# Editing a nanobody against DNA polymerase III subunit chi

A phenylalanine on a loop, near a tryptophan on a helix, marks this site on the chi subunit of DNA polymerase III from Hyphomicrobiales.

Target sequence: MTEVTFYHLTETALEAALPGLVEKSLARQWRTVIQVPDAQACEEVDMMLWTHEPVSFLPHGRDGDEPAADHPVFVTASTDNPNGAAIRFVVRGAAPDGDLSAYQRVAIMFDGQDDEAVQQARGHWKTLKADGHTLAYWKQSPEGRWERAA

Starting nanobody: EVQLVESGGGLVQPGGSLTLSCAASGFTISKSTVAWYRQAPGKKRELVAGIRGHRSGRYMDSVKGRFTISRDNAKNSVYLQMNSLRAEDTAVYYCATKRLKGSNSPQSPKFKNLWGQGTLVTVSS

Here is the predicted structure of the unmutated complex.
Amino acid sequence: MTEVTFYHLTETALEAALPGLVEKSLARQWRTVIQVPDAQACEEVDMMLWTHEPVSFLPHGRDGDEPAADHPVFVTASTDNPNGAAIRFVVRGAAPDGDLSAYQRVAIMFDGQDDEAVQQARGHWKTLKADGHTLAYWKQSPEGRWERAA
Amino acid sequence: EVQLVESGGGLVQPGGSLTLSCAASGFTISKSTVAWYRQAPGKKRELVAGIRGHRSGRYMDSVKGRFTISRDNAKNSVYLQMNSLRAEDTAVYYCATKRLKGSNSPQSPKFKNLWGQGTLVTVSS
């Protein structure tokens, strides 16, 4: 039903990885929601999308921007689906709570240099596997490329 | 043919104000995300401010509180009001947008910036 993919960031920061994955999702015609844990992380990801390239930005909305449906990419601290997204990115330690059944894919991205983030990701893996989701695990090569490991 | 044209640049003393405009032709700017960039002599082009949706503005820390971005849909334009100008604000200012809707040719994908030609702002005694 819903595929849950874990992205283990070992070689690059979220800033280097998330925008490219979002662009790939948009190329598939998938509207995108990015879940953050709180307002501070929402601010950080908002800035990340504005400045992800020196002279380029990813058009997006965030909590407080109405209507959410006008934004093919939307950043939120909620577990709602405000812009009708097909893919949900769960980043910065946000919990993949709520109803995941609406999505084609849920992508959990976690910082491999943060032991607490790794432990949290392992806990989510166990819970989501026990709930019957199909899981995939991706890690980075030394060159930063994504490789499926499970 | 789609186009952005900046205007309103000029020479102004420190502490002064200018209003830049970014006029769109060939498309409707009302739902577009528009960003202002600037390029100072010898520096790379950098983001200054952006506007998305109907009311949301975003500002870089260097200009926050001094610059205001706004949209006038009746004039199909976006404005950058610049107050309390400093010598460090001297730059060529560019507006940019992305075309999000519709299929583009393979050589011009929907995420490529559409740039204006720029307008020079000089802040000097």
């Amino acid at each position: 039903m819903t595929e849950v993919t874990f992205y283990h960031l070992t070689e690059t920061a979220l800033e280097a990885a998330l925008p490219g994955l979002v662009e790939k999702s948009l190329a598939r015609q998938w509207r995108t929601v990015i879940q953050v844990p709180d307002a501070q992380a929402c601010e950080e990801v908002d800035m990340m999308l504005w400045t992800h390239e020196p002279v380029s930005f990813l058009p997006h909305g965030r909590d407080g921007d109405e209507p959410a449906a006008d934004h093919p990419v939307f950043v939120t601290a909620s577990t709602d689906n405000p812009n009708g997204a097909a893919i949900r990115f769960v980043v910065r330690g946000a919990a993949p709570d709520g109803d995941l059944s609406a999505y084609q894919r849920v992508a959990i991205m976690f910082d491999g240099q943060d032991d607490e983030a790794v432990q949290q990701a392992r806990g989510h893996w166990k819970t989501l596997k026990a709930d019957g989701h199909t899981l995939a695990y991706w890690k980075q090569s030394p060159e930063g490329r994504w490789e499926r490991a499970a | 043919e789609v186009q952005l044209v900046e205007s309103g640049g000029g020479l102004v003393q420190p502490g002064g104000s200018l209003t830049l405009s970014c006029a769109a032709s060939g498309f409707t700017i009302s739902k577009s995300t528009v960003a202002w960039y600037r390029q100072a002599p010898g520096k790379k082009r950098e983001l200054v401010a952006g506007i998305r949706g109907h009311r949301s503005g975003r500002y870089m820390d260097s200009v926050k509180g001094r610059f205001t971005i706004s949209r006038d849909n009746a004039k199909n334009s976006v404005y950058l009001q610049m107050n309390s100008l400093r010598a460090e604000d001297t730059a060529v200012y560019y507006c940019a947008t992305k075309r999000l809707k519709g299929s583009n040719s393979p050589q011009s994908p929907k995420f490529k910036n559409l740039w204006g030609q720029g307008t020079l702002v000089t802040v000097s005694s």

All structures and binding effects here are computed and would need confirming by experiment. Numbering runs sequentially along each chain, without an antibody scheme. Each round edits the incumbent, the best design so far. Residues are the binder's unless identified as the target's.

## Thr33Arg/Gln107Val/Asn113Ile

True or false: Thr33Arg/Gln107Val/Asn113Ile would favor binding? False; predicted binding falls sharply. Originally, Thr33 in CDR1 rests against target Trp50 and Phe57. In CDR3, Asn113 hydrogen-bonds to the target's Val55 backbone, and Gln107 has no steady partner. The variant cannot be placed reliably, and no single edit can be blamed.

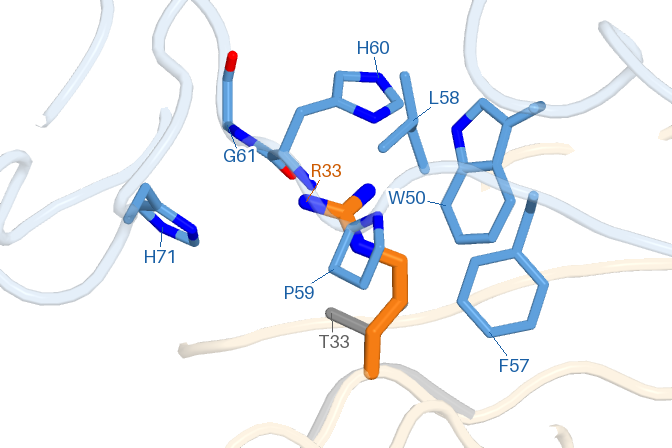
Thr33Arg overlaid on the earlier pose, old side chain gray and new orange, with target Trp50, Phe57 and His60 in blue. Each close-up shows one of several predicted models, with close polar atoms joined by dashes; the discussion ignores those that don't recur across predictions.

## Gly53Asn/Pro109Ile/Asn113Ile

Should you prioritize Gly53Asn/Pro109Ile/Asn113Ile? Yes; predicted binding rises, and this becomes the incumbent. Asn53 in CDR2 adds a hydrogen bond to target Asp70 that glycine lacked. Position 109 still has no steady contact, and Ile113 trades its hydrogen bond for a glancing touch on target Val55. The new polar contact may help, but the edits are not separated.

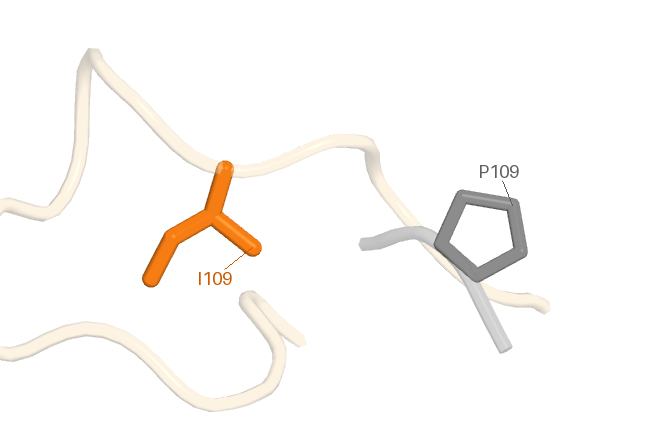
Pro109Ile, with the old binder overlaid on the new pose and no target residue close enough to draw.

## Thr33Arg/Lys98Gly/Phe111Arg

Does Thr33Arg/Lys98Gly/Phe111Arg help or harm? It harms predicted binding greatly, leaving no dependable pose. Besides Thr33's aromatic contacts, it puts CDR3's hold at risk: Lys98 hydrogen-bonds to target Ser56 and the Phe57 backbone, while Phe111 lies against target Leu26 and Pro59.

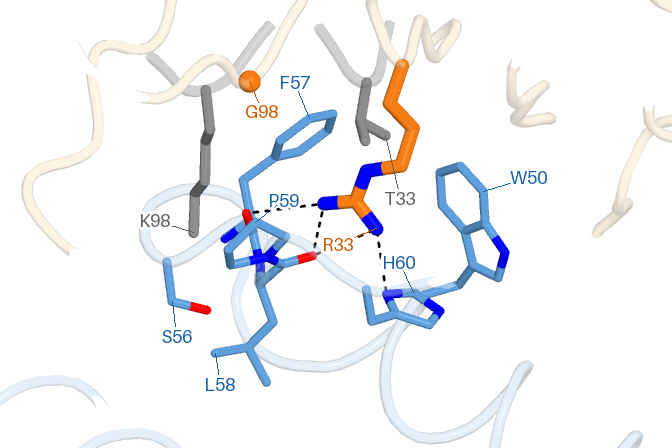
Thr33Arg and Lys98Gly with target Trp50, Ser56, Phe57 and Pro59.

## Thr33Arg

True or false: Thr33Arg alone would favor binding? False; the predicted loss is large, with no reliable placement. Compact threonine fits against target Trp50 and Phe57, where a long, charged side chain probably disturbs the fit.

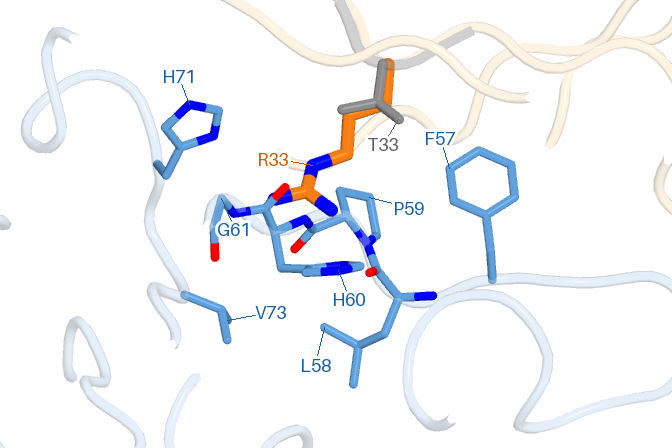
Thr33Arg overlaid on the earlier pose, with target Phe57, Pro59 and His71.

## Val34Met/Lys98Gly/Phe111Arg

Is Val34Met/Lys98Gly/Phe111Arg worth making? No; expected binding drops steeply, and no trustworthy pose emerges. Val34 in CDR1 only grazes target Trp50. Losing Lys98's hydrogen bonds and Phe111's nonpolar contacts is a plausible cause, though methionine may contribute.

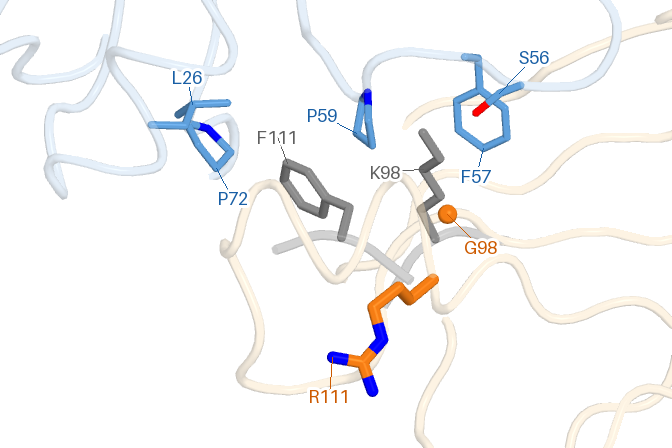
Phe111Arg and Lys98Gly overlaid on the earlier pose, with target Leu26, Ser56 and Pro59.

## Ala35Asp/Tyr59Trp/Gln107Tyr

Plainly, does Ala35Asp/Tyr59Trp/Gln107Tyr help or harm? It harms modelled binding severely, and the pose is uncertain. In the incumbent, Ala35 in CDR1 meets target Phe57, whereas Tyr59 in CDR2 and Gln107 merely brush target Met47 and Gln29, respectively. Burying a charge against the aromatic ring could be costly, but that edit is not isolated.

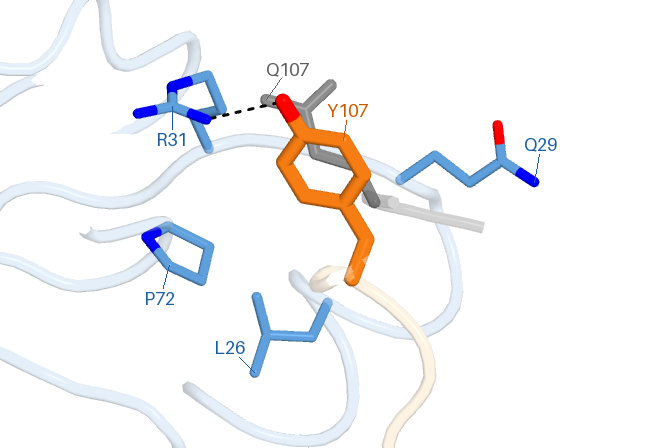
Gln107Tyr with target Leu26, Gln29, Arg31 and Pro72.

## Ala35Ser

True or false: Ala35Ser would favor binding? False; predicted binding is far weaker. Serine touches target Phe57 just as alanine does, so the contacts do not explain the loss. Perhaps its hydroxyl sheds water without finding a partner.

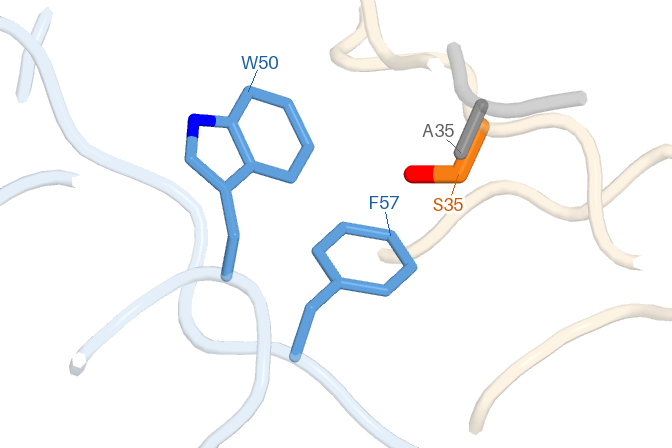
Ala35Ser with target Trp50 and Phe57.

## Ala35Ile/Asn53Arg/His54Ile

Should Ala35Ile/Asn53Arg/His54Ile get priority? No; computed binding falls heavily, without a credible pose. Isoleucine may crowd target Phe57. The CDR2 edits also replace Asn53, which bonds to target Asp70, and His54, which leans on target Asp65, so the cause is unresolved.

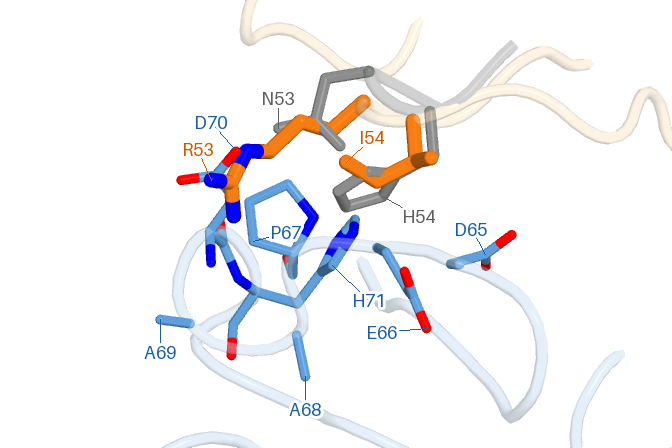
His54Ile and Asn53Arg overlaid on the earlier pose, with target Asp65, Glu66 and Asp70.

## Arg52Ser/His54Ser/Gln107Pro

Does Arg52Ser/His54Ser/Gln107Pro help or harm? Neither, really; predicted binding is about level, and the incumbent stays. CDR2 loses Arg52's salt bridges to target Asp46 and Asp65, but both serines hydrogen-bond to that Asp65. Those bonds, and relief from repulsion by target Arg62, may compensate. Position 107 loses only a faint contact.

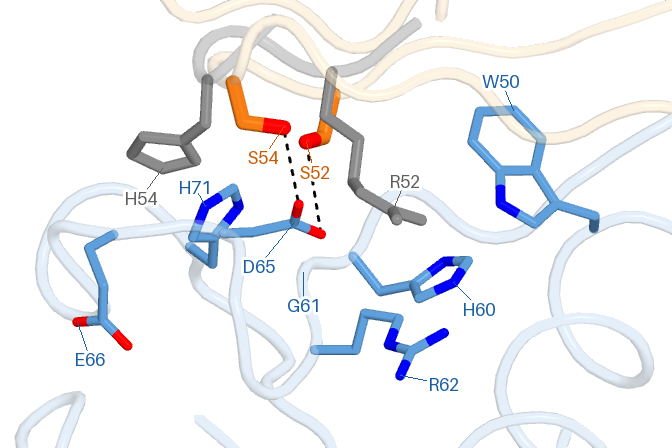
Arg52Ser and His54Ser with target Trp50, Arg62 and Asp65.

## Gly50Leu/His54Gly/Ser108Gln

True or false: Gly50Leu/His54Gly/Ser108Gln would favor binding? False; the prediction is much worse. Leu50 in CDR2 presses on target Trp50, which glycine hardly reached, but Leu47 loses that ring and Ala35 loses target Phe57. Gly54 releases target Asp65, and position 108 loosens from target Gln29. Leucine's bulk may wedge the surfaces apart, though the other edits could also matter.

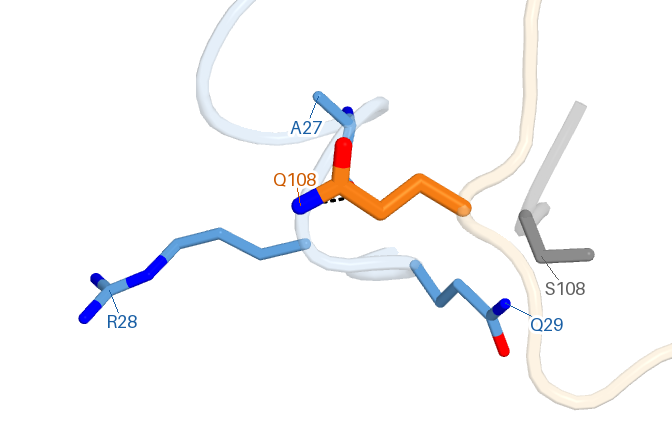
Ser108Gln with target Ala27, Arg28 and Gln29.

## Ser108Tyr

Should you prioritize Ser108Tyr? Yes; predicted binding improves, and the edit joins the incumbent. Where serine in CDR3 touched target Gln29, tyrosine lies against target Trp30 and its backbone hydrogen-bonds to target Arg31. The pose shifts, bringing Ala96 onto target Phe57. Lys31 and Asn53 release target Asp70, whose backbone now bonds to Lys98. The aromatic ring plausibly helps seat the loop in this new arrangement.

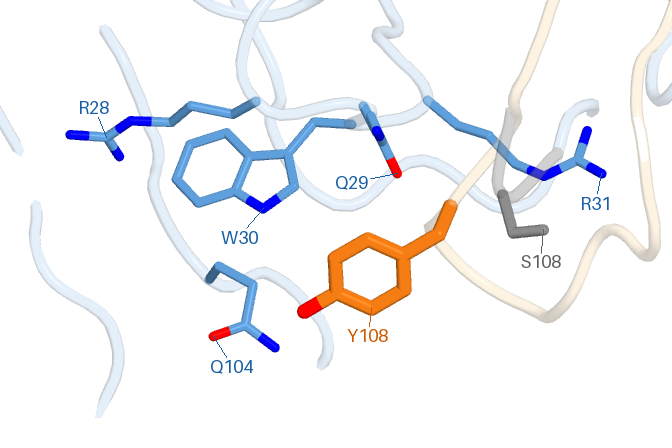
Ser108Tyr, with the old binder overlaid on the new pose, beside target Gln29, Trp30 and Arg31.

## Ile109Leu

Does Ile109Leu help or harm? It harms predicted binding. Ile109 now nestles against target Arg31 and Pro72 and pairs backbones with target Gln29. Leucine contacts target Leu26 instead, and the pose shifts, undoing several changes that came with Tyr108. Since the two side chains are isomers, branching probably matters here.

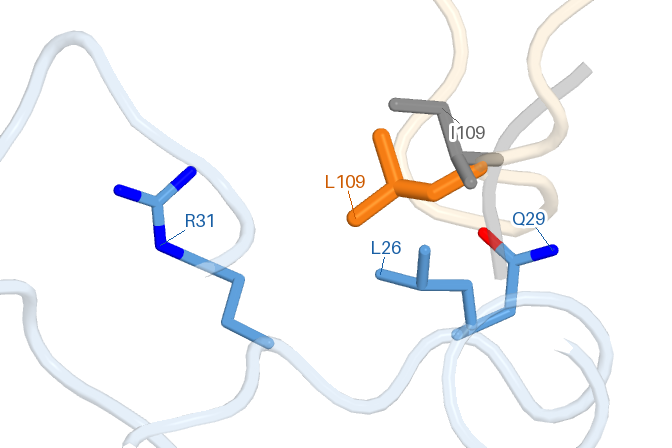
Ile109Leu, with the old binder overlaid on the new pose, beside target Leu26, Gln29 and Arg31.

## Asn53Pro/Gln107Pro/Tyr108Leu

True or false: Asn53Pro/Gln107Pro/Tyr108Leu would favor binding? False; modelled binding weakens greatly. The incumbent's Gln107 pairs backbones with target Arg31 and Gly84 and hydrogen-bonds to target Ala85, Ala102 and Gln104. Proline, lacking both a backbone NH and a polar side chain, just rests on target Gln29 in a shifted pose. Leu108 loses target Trp30, and Pro53 loses asparagine's bond to the target's Glu66 backbone. Each loss could contribute.

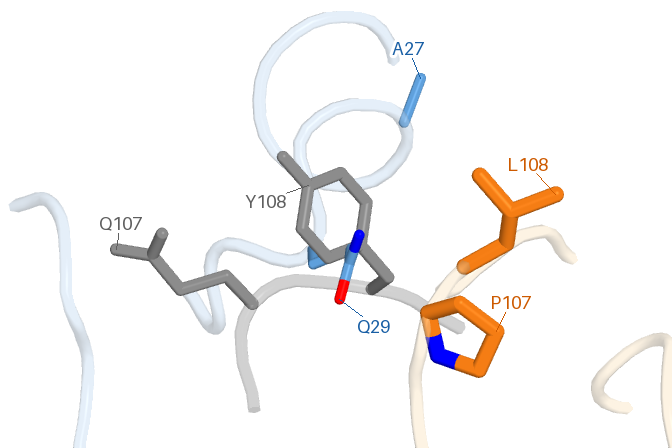
Gln107Pro and Tyr108Leu, with the old binder overlaid on the new pose, beside target Ala27 and Gln29.

## Thr33Arg/Val34Met/Ser105Asp

Does Thr33Arg/Val34Met/Ser105Asp deserve priority? No; predicted binding plunges, with no reliable pose. In the incumbent, Val34 has no steady partner, and the backbone of Ser105 in CDR3 bonds to target Arg31. Thr33Arg, already damaging alone beside the target's aromatic pair, is the likeliest cause.

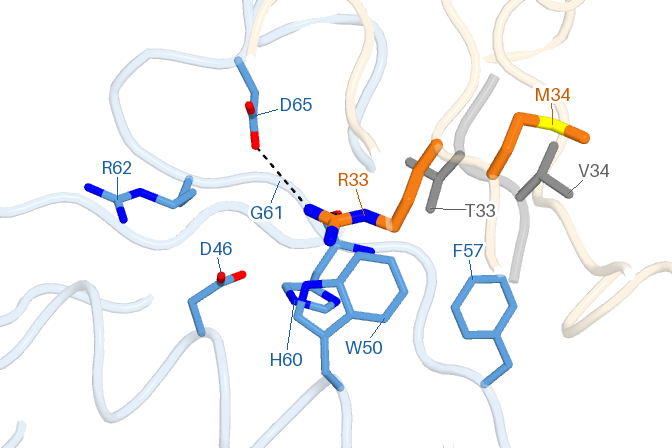
Thr33Arg and Val34Met with target Asp46, Trp50 and Phe57.

## Thr33Arg/Ser105Asp/Phe111Arg

Plainly, does Thr33Arg/Ser105Asp/Phe111Arg help or harm? It harms computed binding, though less drastically. In a shifted pose, Arg33 loses target Trp50 but touches target Phe57 and Pro59 and hydrogen-bonds to target His71. Asp105 and Arg111 keep none of their predecessors' contacts. Arginine can apparently fit at 33 if the interface rearranges, but this combination still trails the incumbent.

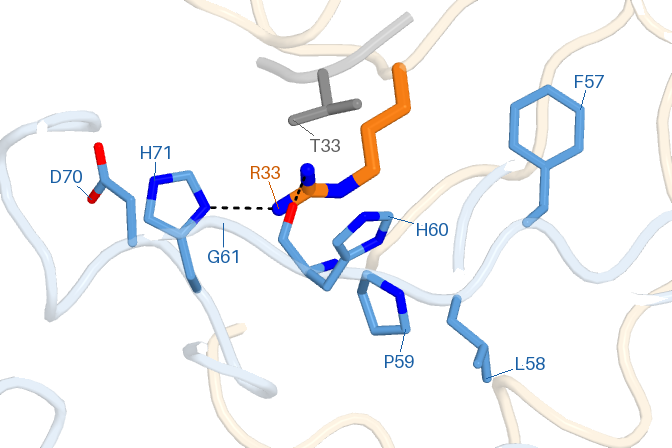
Thr33Arg with target Phe57, Pro59 and His71.

## Phe111Arg

True or false: Phe111Arg alone would favor binding? False; the predicted loss is large. Phenylalanine covers target Leu26, Pro59 and Pro72, whereas arginine finds no steady partner and the pose shifts. This nonpolar patch probably suits a ring better than a charge. The contacts do not settle why the preceding combination suffers less.

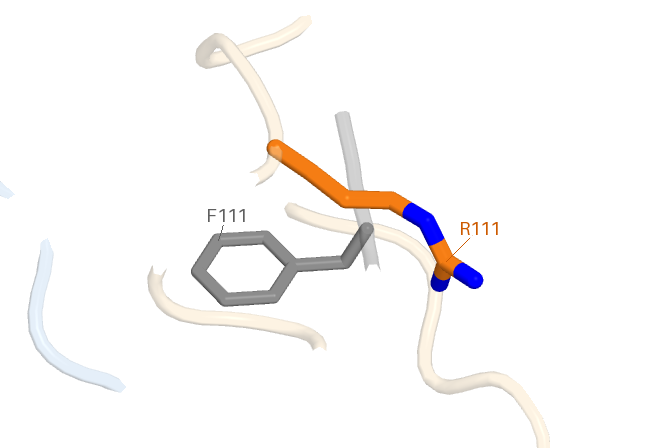
Phe111Arg, with the old binder overlaid on the new pose and no target residue close enough to draw.

## What this target wants

The best design carries Gly53Asn/Ser108Tyr/Pro109Ile/Asn113Ile and is predicted to bind far better than the start.

Final sequence: EVQLVESGGGLVQPGGSLTLSCAASGFTISKSTVAWYRQAPGKKRELVAGIRNHRSGRYMDSVKGRFTISRDNAKNSVYLQMNSLRAEDTAVYYCATKRLKGSNSPQYIKFKILWGQGTLVTVSS

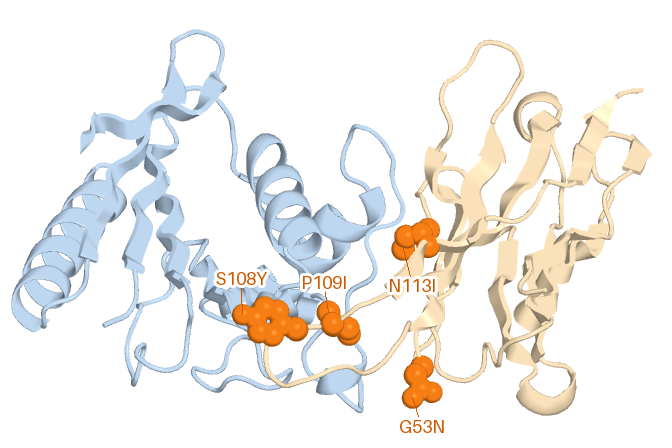
The final complex, target pale blue and binder pale orange, with side chains that differ from the start as orange spheres.

The predictions favor compact residues against target Trp50 and Phe57: threonine at 33 and alanine at 35, where even serine is costly. Tyr37, Leu47, Ile113 and Trp115 add nonpolar contact around these rings.

In CDR3, they favor aromatic Tyr108 against target Trp30, beta-branched Ile109 against target Arg31 and Pro72, and Phe111 on the nonpolar patch. Gln107 and Lys98 supply hydrogen bonds that look worth keeping, although neither is tested alone. In CDR2, Arg52, Arg55 and Arg58 meet the target's acidic residues, though a variant with serines at 52 and 54 holds level in the earlier pose.

The predictions argue against arginine at 33 or 111, polarity at 35 and leucine at 109. On the weaker evidence of combined edits, they also discourage bulk at 35 or 50, glycine at 98, and proline at 107 once that position pairs with the target's backbone.